Interviewer: The target is a secretion protein from Chryseobacterium: MKKILTLLGLAAFSLGYSQGGTLILNNYSQYDFKGFIIANNFAGGCYPYISSNNPDMVTVPANSHIGNGNALIYTNYRDQYTSSLYPMTEWHVSTSSAPGIPRLWNHPAVMPGGVLSNNTKWATTKFVMYYPGTTTLAPDNFNGAITLAGNSTCYSASDSMMSSTGNNSAEIFTLSSGGTTYTYIQLY

The starting nanobody, numbered sequentially along its chain, is: EVQLVESGGGLVQPGGSLTLSCAASGSVFGILIMAWYRQAPGKKRELVAEIHVLGSADYMDSVKGRFTISRDNAKNSVYLQMNSLRAEDTAVYYCAAFQHLPRGRKELHWGQGTLVTVSS

Predicted complex (target, then binder):
Amino acid sequence: MKKILTLLGLAAFSLGYSQGGTLILNNYSQYDFKGFIIANNFAGGCYPYISSNNPDMVTVPANSHIGNGNALIYTNYRDQYTSSLYPMTEWHVSTSSAPGIPRLWNHPAVMPGGVLSNNTKWATTKFVMYYPGTTTLAPDNFNGAITLAGNSTCYSASDSMMSSTGNNSAEIFTLSSGGTTYTYIQLY
Amino acid sequence: EVQLVESGGGLVQPGGSLTLSCAASGSVFGILIMAWYRQAPGKKRELVAEIHVLGSADYMDSVKGRFTISRDNAKNSVYLQMNSLRAEDTAVYYCAAFQHLPRGRKELHWGQGTLVTVSS
């Protein structure tokens, strides 16, 4: 009885640590997304700064989205390792302008309640797009960086971009629902 | 275009239960929130419950603890389980979908409604 109530209290307390919220990346486009997923502290001089730092970029294949169960979803820096389609073994972490260091997905700083979980928000992606299953770049300069509007002082990019022909685009935005903030990256 | 089709309305006695269903079809990408609204005769349409694509939900105060909204993303469907129904829950219930489209466009779609009558 007491242990069950304590766990319920800890679960409610853990929900309070989702300051940066959940990241959802929907790739609605016909091209494979490859990119870095970036979180940072908007208010404290842009640090801590965290990038997905697996030797390979995160790959989200063409037409991978919430509607077909293939969206990239990161609730925090570790939850996706154990159950995600897009597991992340390592994060590259900078706490200042000095060169960053790698942290494993299970490092205390990235765990719920850790300094990175408490002080960062999902904010930015830098990406390239490829014809599906290849290393041939998508046409029309469908690549770049996008960052949340509130993060523009920390990362020089717009919250949207469009390929040179306008046939493809990307955007990043937030949505709050049920006490949770969701950061969306949408590729079109 | 998005089409929303509700079902499950009917006549029920006070204290009874009903489950409403709504299926979305057409260009359903970008539907991030689905919701149930209701409109009683002579009253404005009011939000009953809404649910995010990952399951977080909000409820109007008068239905908390009695109604549960749920969502099946594979079927593009939203459900409203209504328990402990009261006469004041009598209304036409409308499904709504909030869609985020490219270039920041936002669209709100409505179903045609399903009547729920709570009466002895």
């Amino acid at each position: 009885m007491k242990k069950i109530l304590t766990l319920l209290g800890l679960a409610a307390f853990s929900l309070g640590y989702s300051q940066g919220g959940t990241l959802i990346l929907n790739n609605y486009s016909q091209y494979d997304f490859k990119g870095f997923i970036i979180a940072n502290n908007f208010a404290g001089g842009c640090y801590p700064y965290i990038s997905s730092n697996n030797p390979d970029m995160v790959t989200v294949p063409a037409n991978s989205h919430i509607g077909n169960g293939n969206a990239l979803i990161y609730t925090n820096y570790r939850d996706q390792y154990t159950s995600s389609l897009y597991p992340m073994t390592e994060w590259h972490v900078s706490t200042s302008s000095a060169p960053g260091i790698p942290r494993l997905w299970n490092h205390p700083a990235v765990m719920p309640g850790g300094v990175l979980s408490n002080n960062t928000k999902w904010a930015t992606t830098k990406f390239v797009m490829y014809y599906p299953g290849t290393t041939t770049l998508a046409p029309d300069n469908f690549n770049g960086a996008i960052t949340l509007a509130g993060n523009s002082t920390c990362y020089s990019a717009s919250d949207s971009m469009m390929s040179s022909t306008g046939n493809n685009s990307a955007e990043i935005f937030t949505l709050s629902s049920g006490g949770t903030t969701y950061t969306y990256i949408q590729l079109y | 275009e998005v089409q929303l089709v509700e079902s499950g309305g009917g006549l029920v006695q006070p204290g009874g239960s009903l489950t409403l269903s709504c299926a979305a079809s057409g260009s359903v990408f970008g539907i991030l929130i689905m919701a149930w609204y209701r409109q009683a005769p002579g009253k404005k349409r009011e939000l009953v419950a809404e649910i995010h694509v990952l399951g977080s939900a909000d409820y109007m105060d008068s239905v908390k603890g009695r109604f549960t909204i749920s969502r099946d993303n594979a079927k593009n469907s939203v459900y409203l389980q209504m328990n402990s129904l009261r006469a004041e829950d009598t209304a036409v219930y409308y499904c709504a979908a909030f869609q985020h489209l490219p270039r920041g466009r936002k669209e709100l779609h409505w179903g045609q409604g399903t009547l729920v009558t709570v009466s002895s």

Designer: All structures and binding effects here are computed predictions, not laboratory measurements.

Interviewer: Consider G30Y in the binder. Does it raise, lower, or preserve binding?

Designer: It lowers predicted binding. This CDR1 glycine grazes target Y28, and tyrosine leaves the binder without a reliable placement. There may be too little room for a ring.

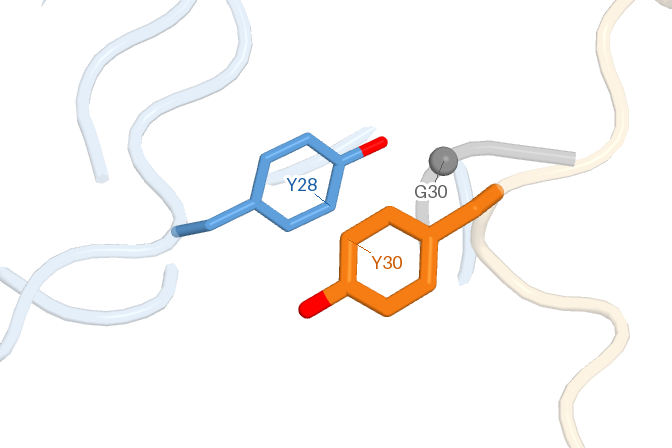
G30Y beside target Y28, with the old residue gray, the new one orange and the target blue. Each close-up shows one of several predicted models, with close polar atoms joined by dashes; the text goes by what most predictions agree on, which may be fewer bonds.

Interviewer: Is the candidate with D58N and G104P worth pursuing?

Designer: No, it is predicted to bind worse. D58 in CDR2 lightly touches target G178, and G104 in CDR3 brushes target E171. The changed complex is uncertain. Proline may restrict the loop, but either change could be responsible.

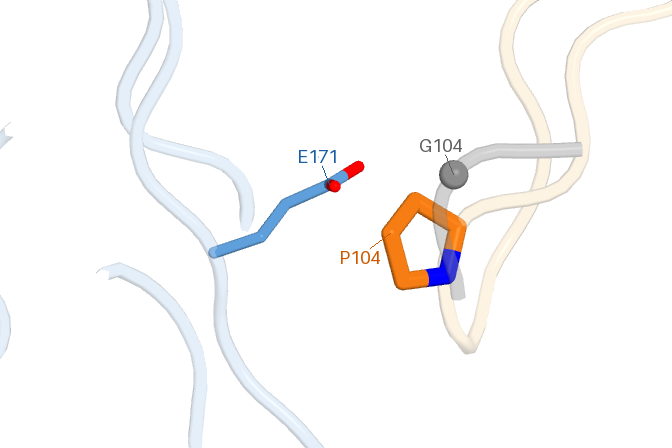
G104P with target E171.

Interviewer: Do L32M and L54Y reduce the binder's hold?

Designer: Yes, the modelled hold is reduced, with no dependable pose. L32 in CDR1 rests against target F173, L175 and Y184, and L54 in CDR2 against target I24, I66, I73 and Y182. These largely hydrophobic surfaces may suit leucine's shape better than the replacements.

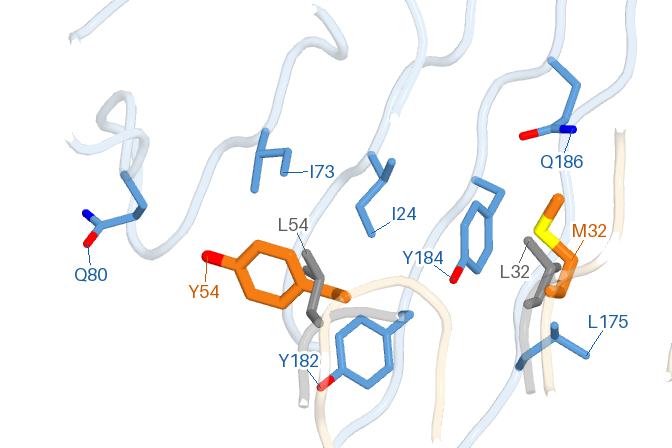
L32M and L54Y with target I24, I73, L175, Y182 and Y184.

Interviewer: Do F29L and A57S cost us any binding?

Designer: No, predicted binding improves, and this becomes the template. In CDR1, leucine keeps phenylalanine's packing against target Y28 but gives up Y188. Binder position 57 in CDR2 only skims target G178 either way. The contacts don't explain the gain.

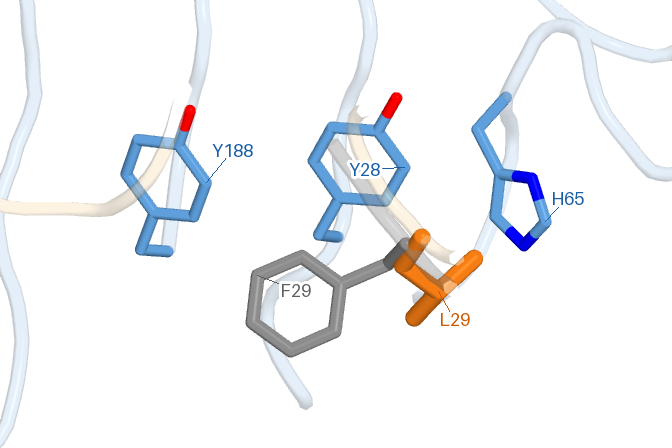
F29L with target Y28, H65 and Y188.

Interviewer: Would E50V and R103T tighten or loosen the grip?

Designer: Loosen it greatly, the prediction says. E50 in CDR2 grazes target S176 and S177, while R103 in CDR3 lies against target M162 and G166, hydrogen-bonding to the latter's backbone. No convincing complex emerges afterward. Threonine may lack arginine's reach, though E50V could also matter.

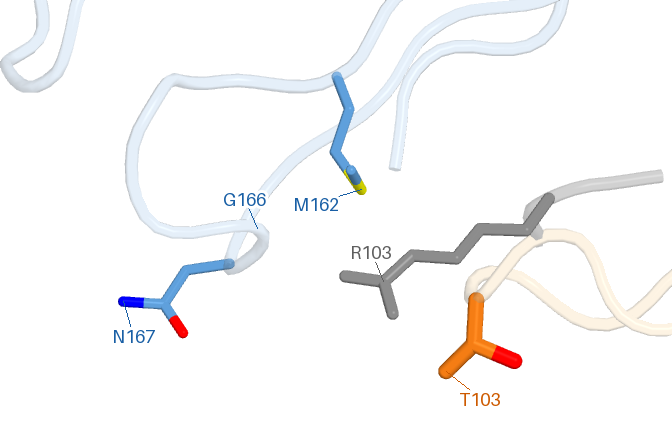
R103T overlaid on the template's pose, with target M162, G166 and N167.

Interviewer: Consider L29N with L32N. What happens to binding?

Designer: It is predicted to rise, and both changes enter the template. N29 still lies against target Y28. N32 gives up leucine's packing with target F173 and L175, but keeps Y184 and adds a hydrogen bond to it. An amide may suit that tyrosine's hydroxyl, although the two changes aren't separated.

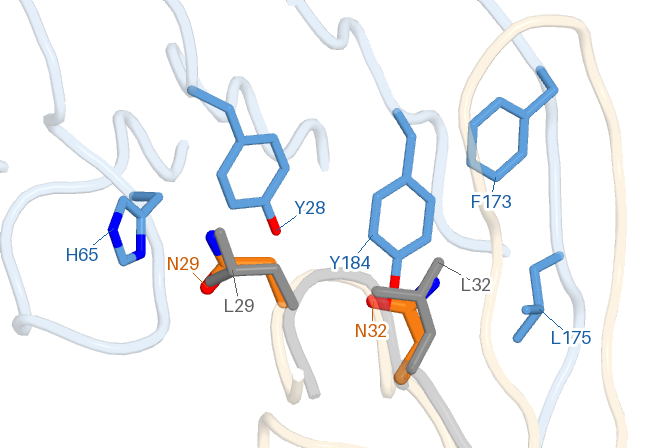
L29N and L32N with target Y28, H65, F173, L175 and Y184.

Interviewer: Is I33V worth pursuing?

Designer: Not for binding, which is computed to be about the same, so I33 stays. This CDR1 isoleucine packs against target L175, whereas the shorter valine only brushes L175 and S177. That packing seems to contribute little.

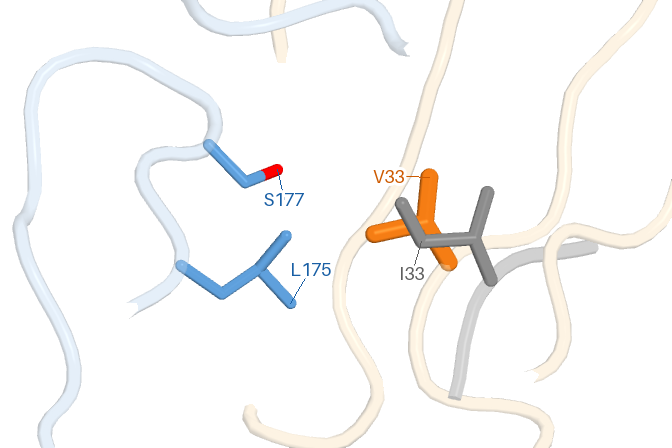
I33V with target L175 and S177.

Interviewer: Do S57A and F98K weaken the hold?

Designer: No, the predicted hold becomes firmer, and both are kept. The restored alanine grazes target G178 just as serine does, and binder position 98 in CDR3 has no consistent target contact before or after. The contacts offer no explanation.

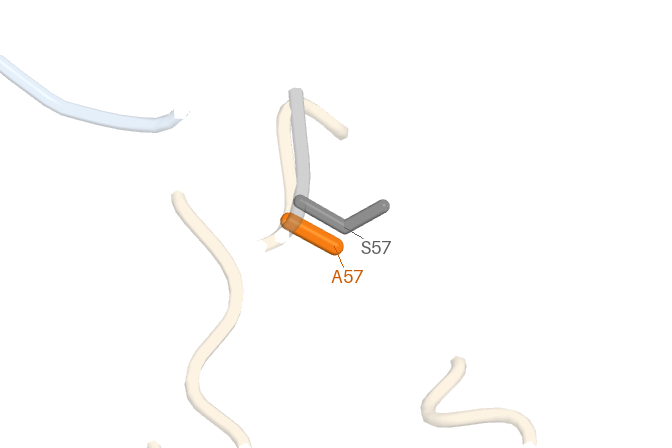
S57A, with no target residue near enough to draw.

Interviewer: Does N32V cost us anything?

Designer: Yes, predicted binding falls. Valine packs against target L175 and Y184 but cannot keep asparagine's hydrogen bond, which may explain it. Binder L54 also loses target I66, and binder H100 and G104 lose their hydrogen bonds to target E171.

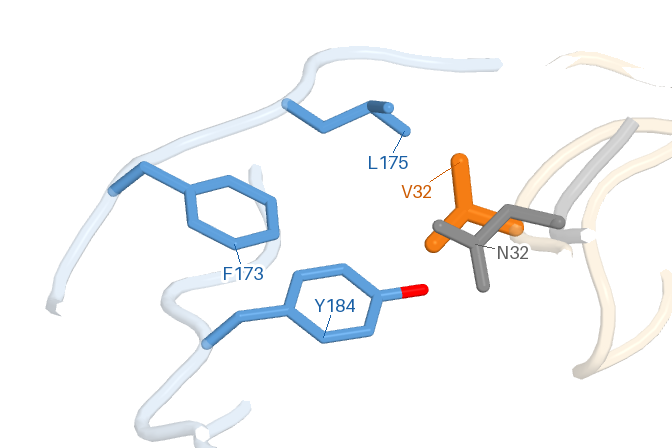
N32V with target F173, L175 and Y184.

Interviewer: Would L101I and R103E tighten or loosen the grip?

Designer: Loosen it sharply, as modelled. In CDR3, L101 skims target E171 and Y188, and isoleucine only E171. R103 brushes target M162 and E171 in this template; glutamate settles against M162. Binder S56 loses its hydrogen bond to target Y182. Repulsion between the new glutamate and target E171 is one possible cause.

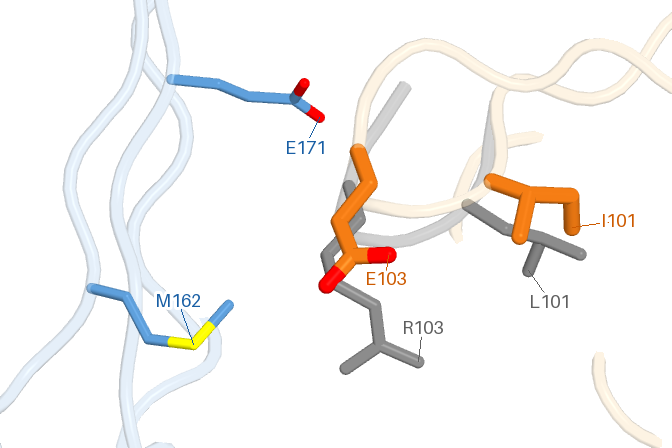
L101I and R103E with target M162 and E171.

Interviewer: Consider N32W with H100T. Does binding rise, fall or hold?

Designer: It falls steeply in the prediction. W32 meets target I66, L175 and Y184 but loses the hydrogen bond to Y184. In CDR3, T100 keeps target F173 but drops histidine's packing and hydrogen bond with E171. Binder S56 also loses its bond to target Y182. Added bulk apparently doesn't repay the lost polar contacts.

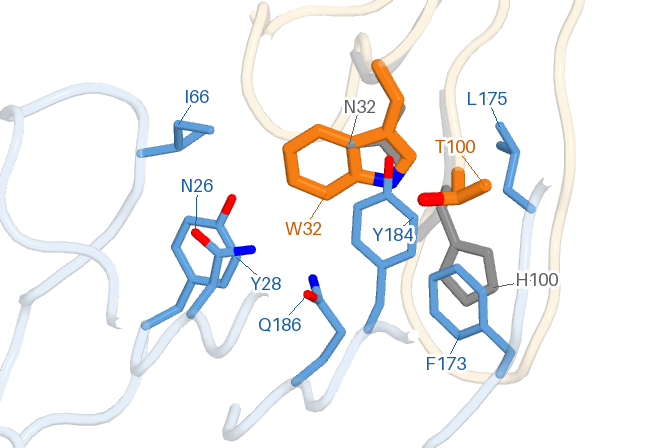
N32W and H100T with target I66, F173, L175 and Y184.

Interviewer: Is the candidate with N29L and N32Y worth pursuing?

Designer: No, it is expected to bind far worse. The template has N29 against target Y28 and N32 bonded to target Y184. This candidate cannot be placed reliably, so contacts can't tell us which change hurts.

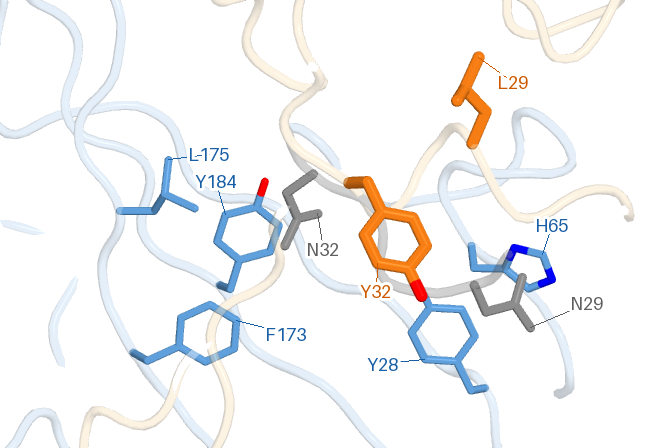
N29L and N32Y overlaid on the template's pose, with target Y28, H65, F173, L175 and Y184.

Interviewer: Do N29I and G104R reduce the hold?

Designer: Yes, the computed hold is much reduced. I29 still lies against target Y28. R104 trades glycine's backbone hydrogen bond with target E171 for a salt bridge to target D159 and a hydrogen bond to S160. That trade may be poor, or binder position 29 may prefer a polar side chain.

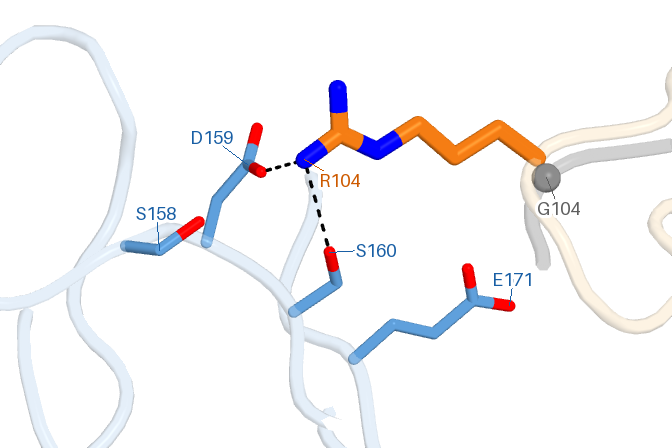
G104R with target S158, D159, S160 and E171.

Interviewer: Do S56Y and D58T cost us binding?

Designer: Yes, a great deal of predicted binding. In CDR2, S56 hydrogen-bonds to target Y182 and the S177 backbone, whereas tyrosine merely rests against Y182. Binder L54 loses target I66 too. T58 presses closer to target G178, binder N32 gains target L175, and binder E50 bonds to target S177, but these seem not to make up for serine's bonds.

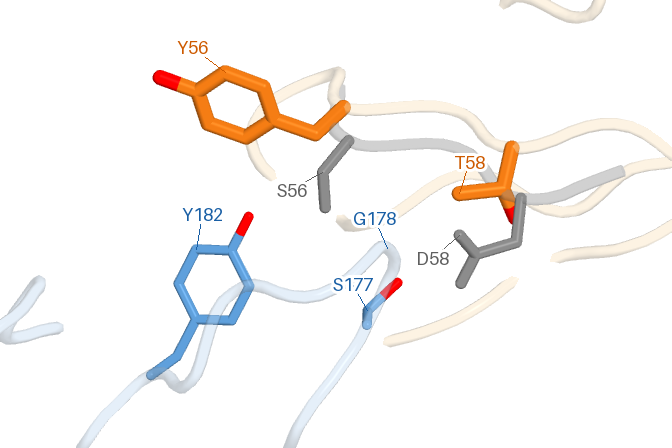
S56Y and D58T with target S177, G178 and Y182.

Interviewer: Would G30D and L101I tighten or loosen the grip?

Designer: Loosen it greatly, by prediction. Both positions keep their faint contacts, 30 with target Y28 and 101 with target E171 and Y188. Binder N29 swaps its packing against target Y28 for a backbone hydrogen bond and meets target H65. Binder R103 gains a backbone bond to target E171, while binder L54 loses target I66. Replacing glycine may reshape CDR1, but L101I could contribute.

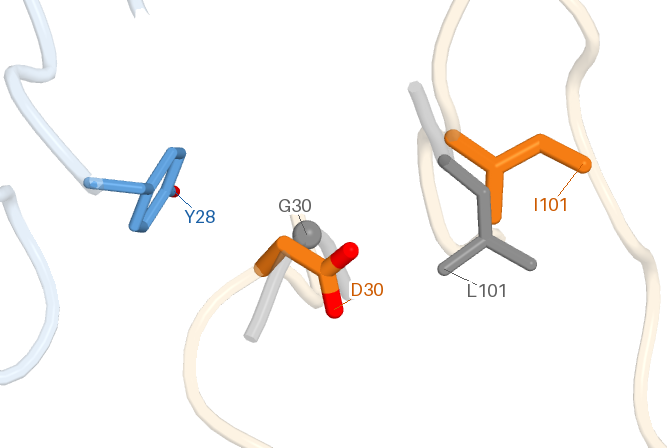
G30D and L101I with target Y28.

Interviewer: Consider N32Y alone. Does it raise, lower, or preserve binding?

Designer: It raises predicted binding and joins the template. Tyrosine replaces the hydrogen bond to target Y184 with bonds to target N26, Y28 and Q186, while packing against I66, Y184 and Q186. Its ring seems to fill the space and deliver a hydroxyl to polar partners. Binder R103 gains a bond to the target's G166 backbone, and binder H100 loses its bond to target E171. The earlier Y32 candidate differs only by N29L, so leucine there is unfavorable alongside this tyrosine.

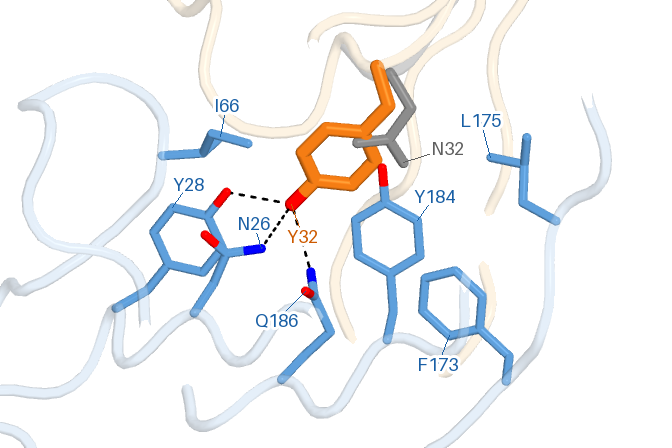
N32Y with target N26, Y28, I66, Y184 and Q186.

Interviewer: Is P102A with R103K worth pursuing?

Designer: Not for binding; the prediction is about unchanged, so the template stays. In CDR3, alanine meets target Y188 as proline does. Lysine keeps target M162 but loses the bond to G166, suggesting that bond is dispensable.

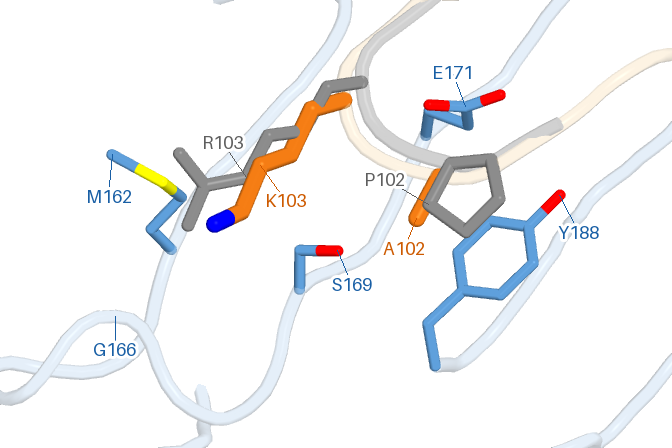
P102A and R103K with target M162, G166, S169, E171 and Y188.

Interviewer: Which design is best overall?

Designer: The one carrying F29N, L32Y and F98K. It is predicted to bind far better than the start, with a confidently modelled interface: EVQLVESGGGLVQPGGSLTLSCAASGSVNGIYIMAWYRQAPGKKRELVAEIHVLGSADYMDSVKGRFTISRDNAKNSVYLQMNSLRAEDTAVYYCAAKQHLPRGRKELHWGQGTLVTVSS

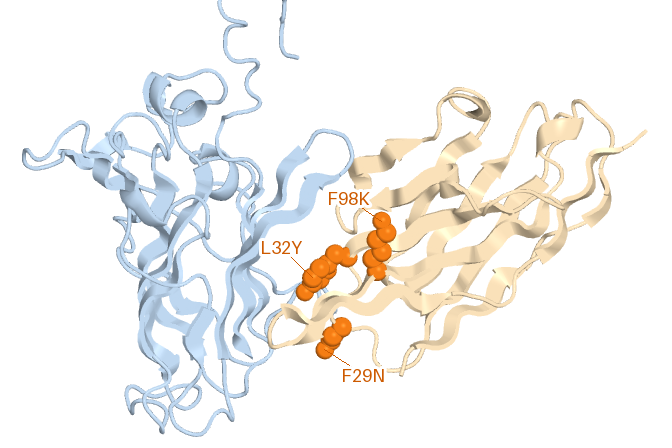
The final complex, with the target pale blue, the binder pale orange and side chains that differ from the start as orange spheres.

Interviewer: What does this target want from a binder?

Designer: The predictions favor hydrophobic packing across its strands, combined with well-placed hydrogen bonds. In CDR1, that means tyrosine at 32, which supplies both, paired with asparagine at 29. In CDR2, the favored design keeps H52 bonded to target Y184, hydrophobic V53 and L54 against target I66, and small, polar S56 bonded to target S177 and Y182. In CDR3, it keeps H100 against target F173 and a long, positive side chain at 103 against target M162.

Valine at binder position 33 is tolerated, as is alanine at 102 with lysine at 103. The predictions discourage valine at 32 and leucine at 29 alongside Y32. Less certainly, because the changes come in pairs, they also discourage replacing glycine at 30 or 104, putting tyrosine at 54 or 56, and making 103 short or acidic.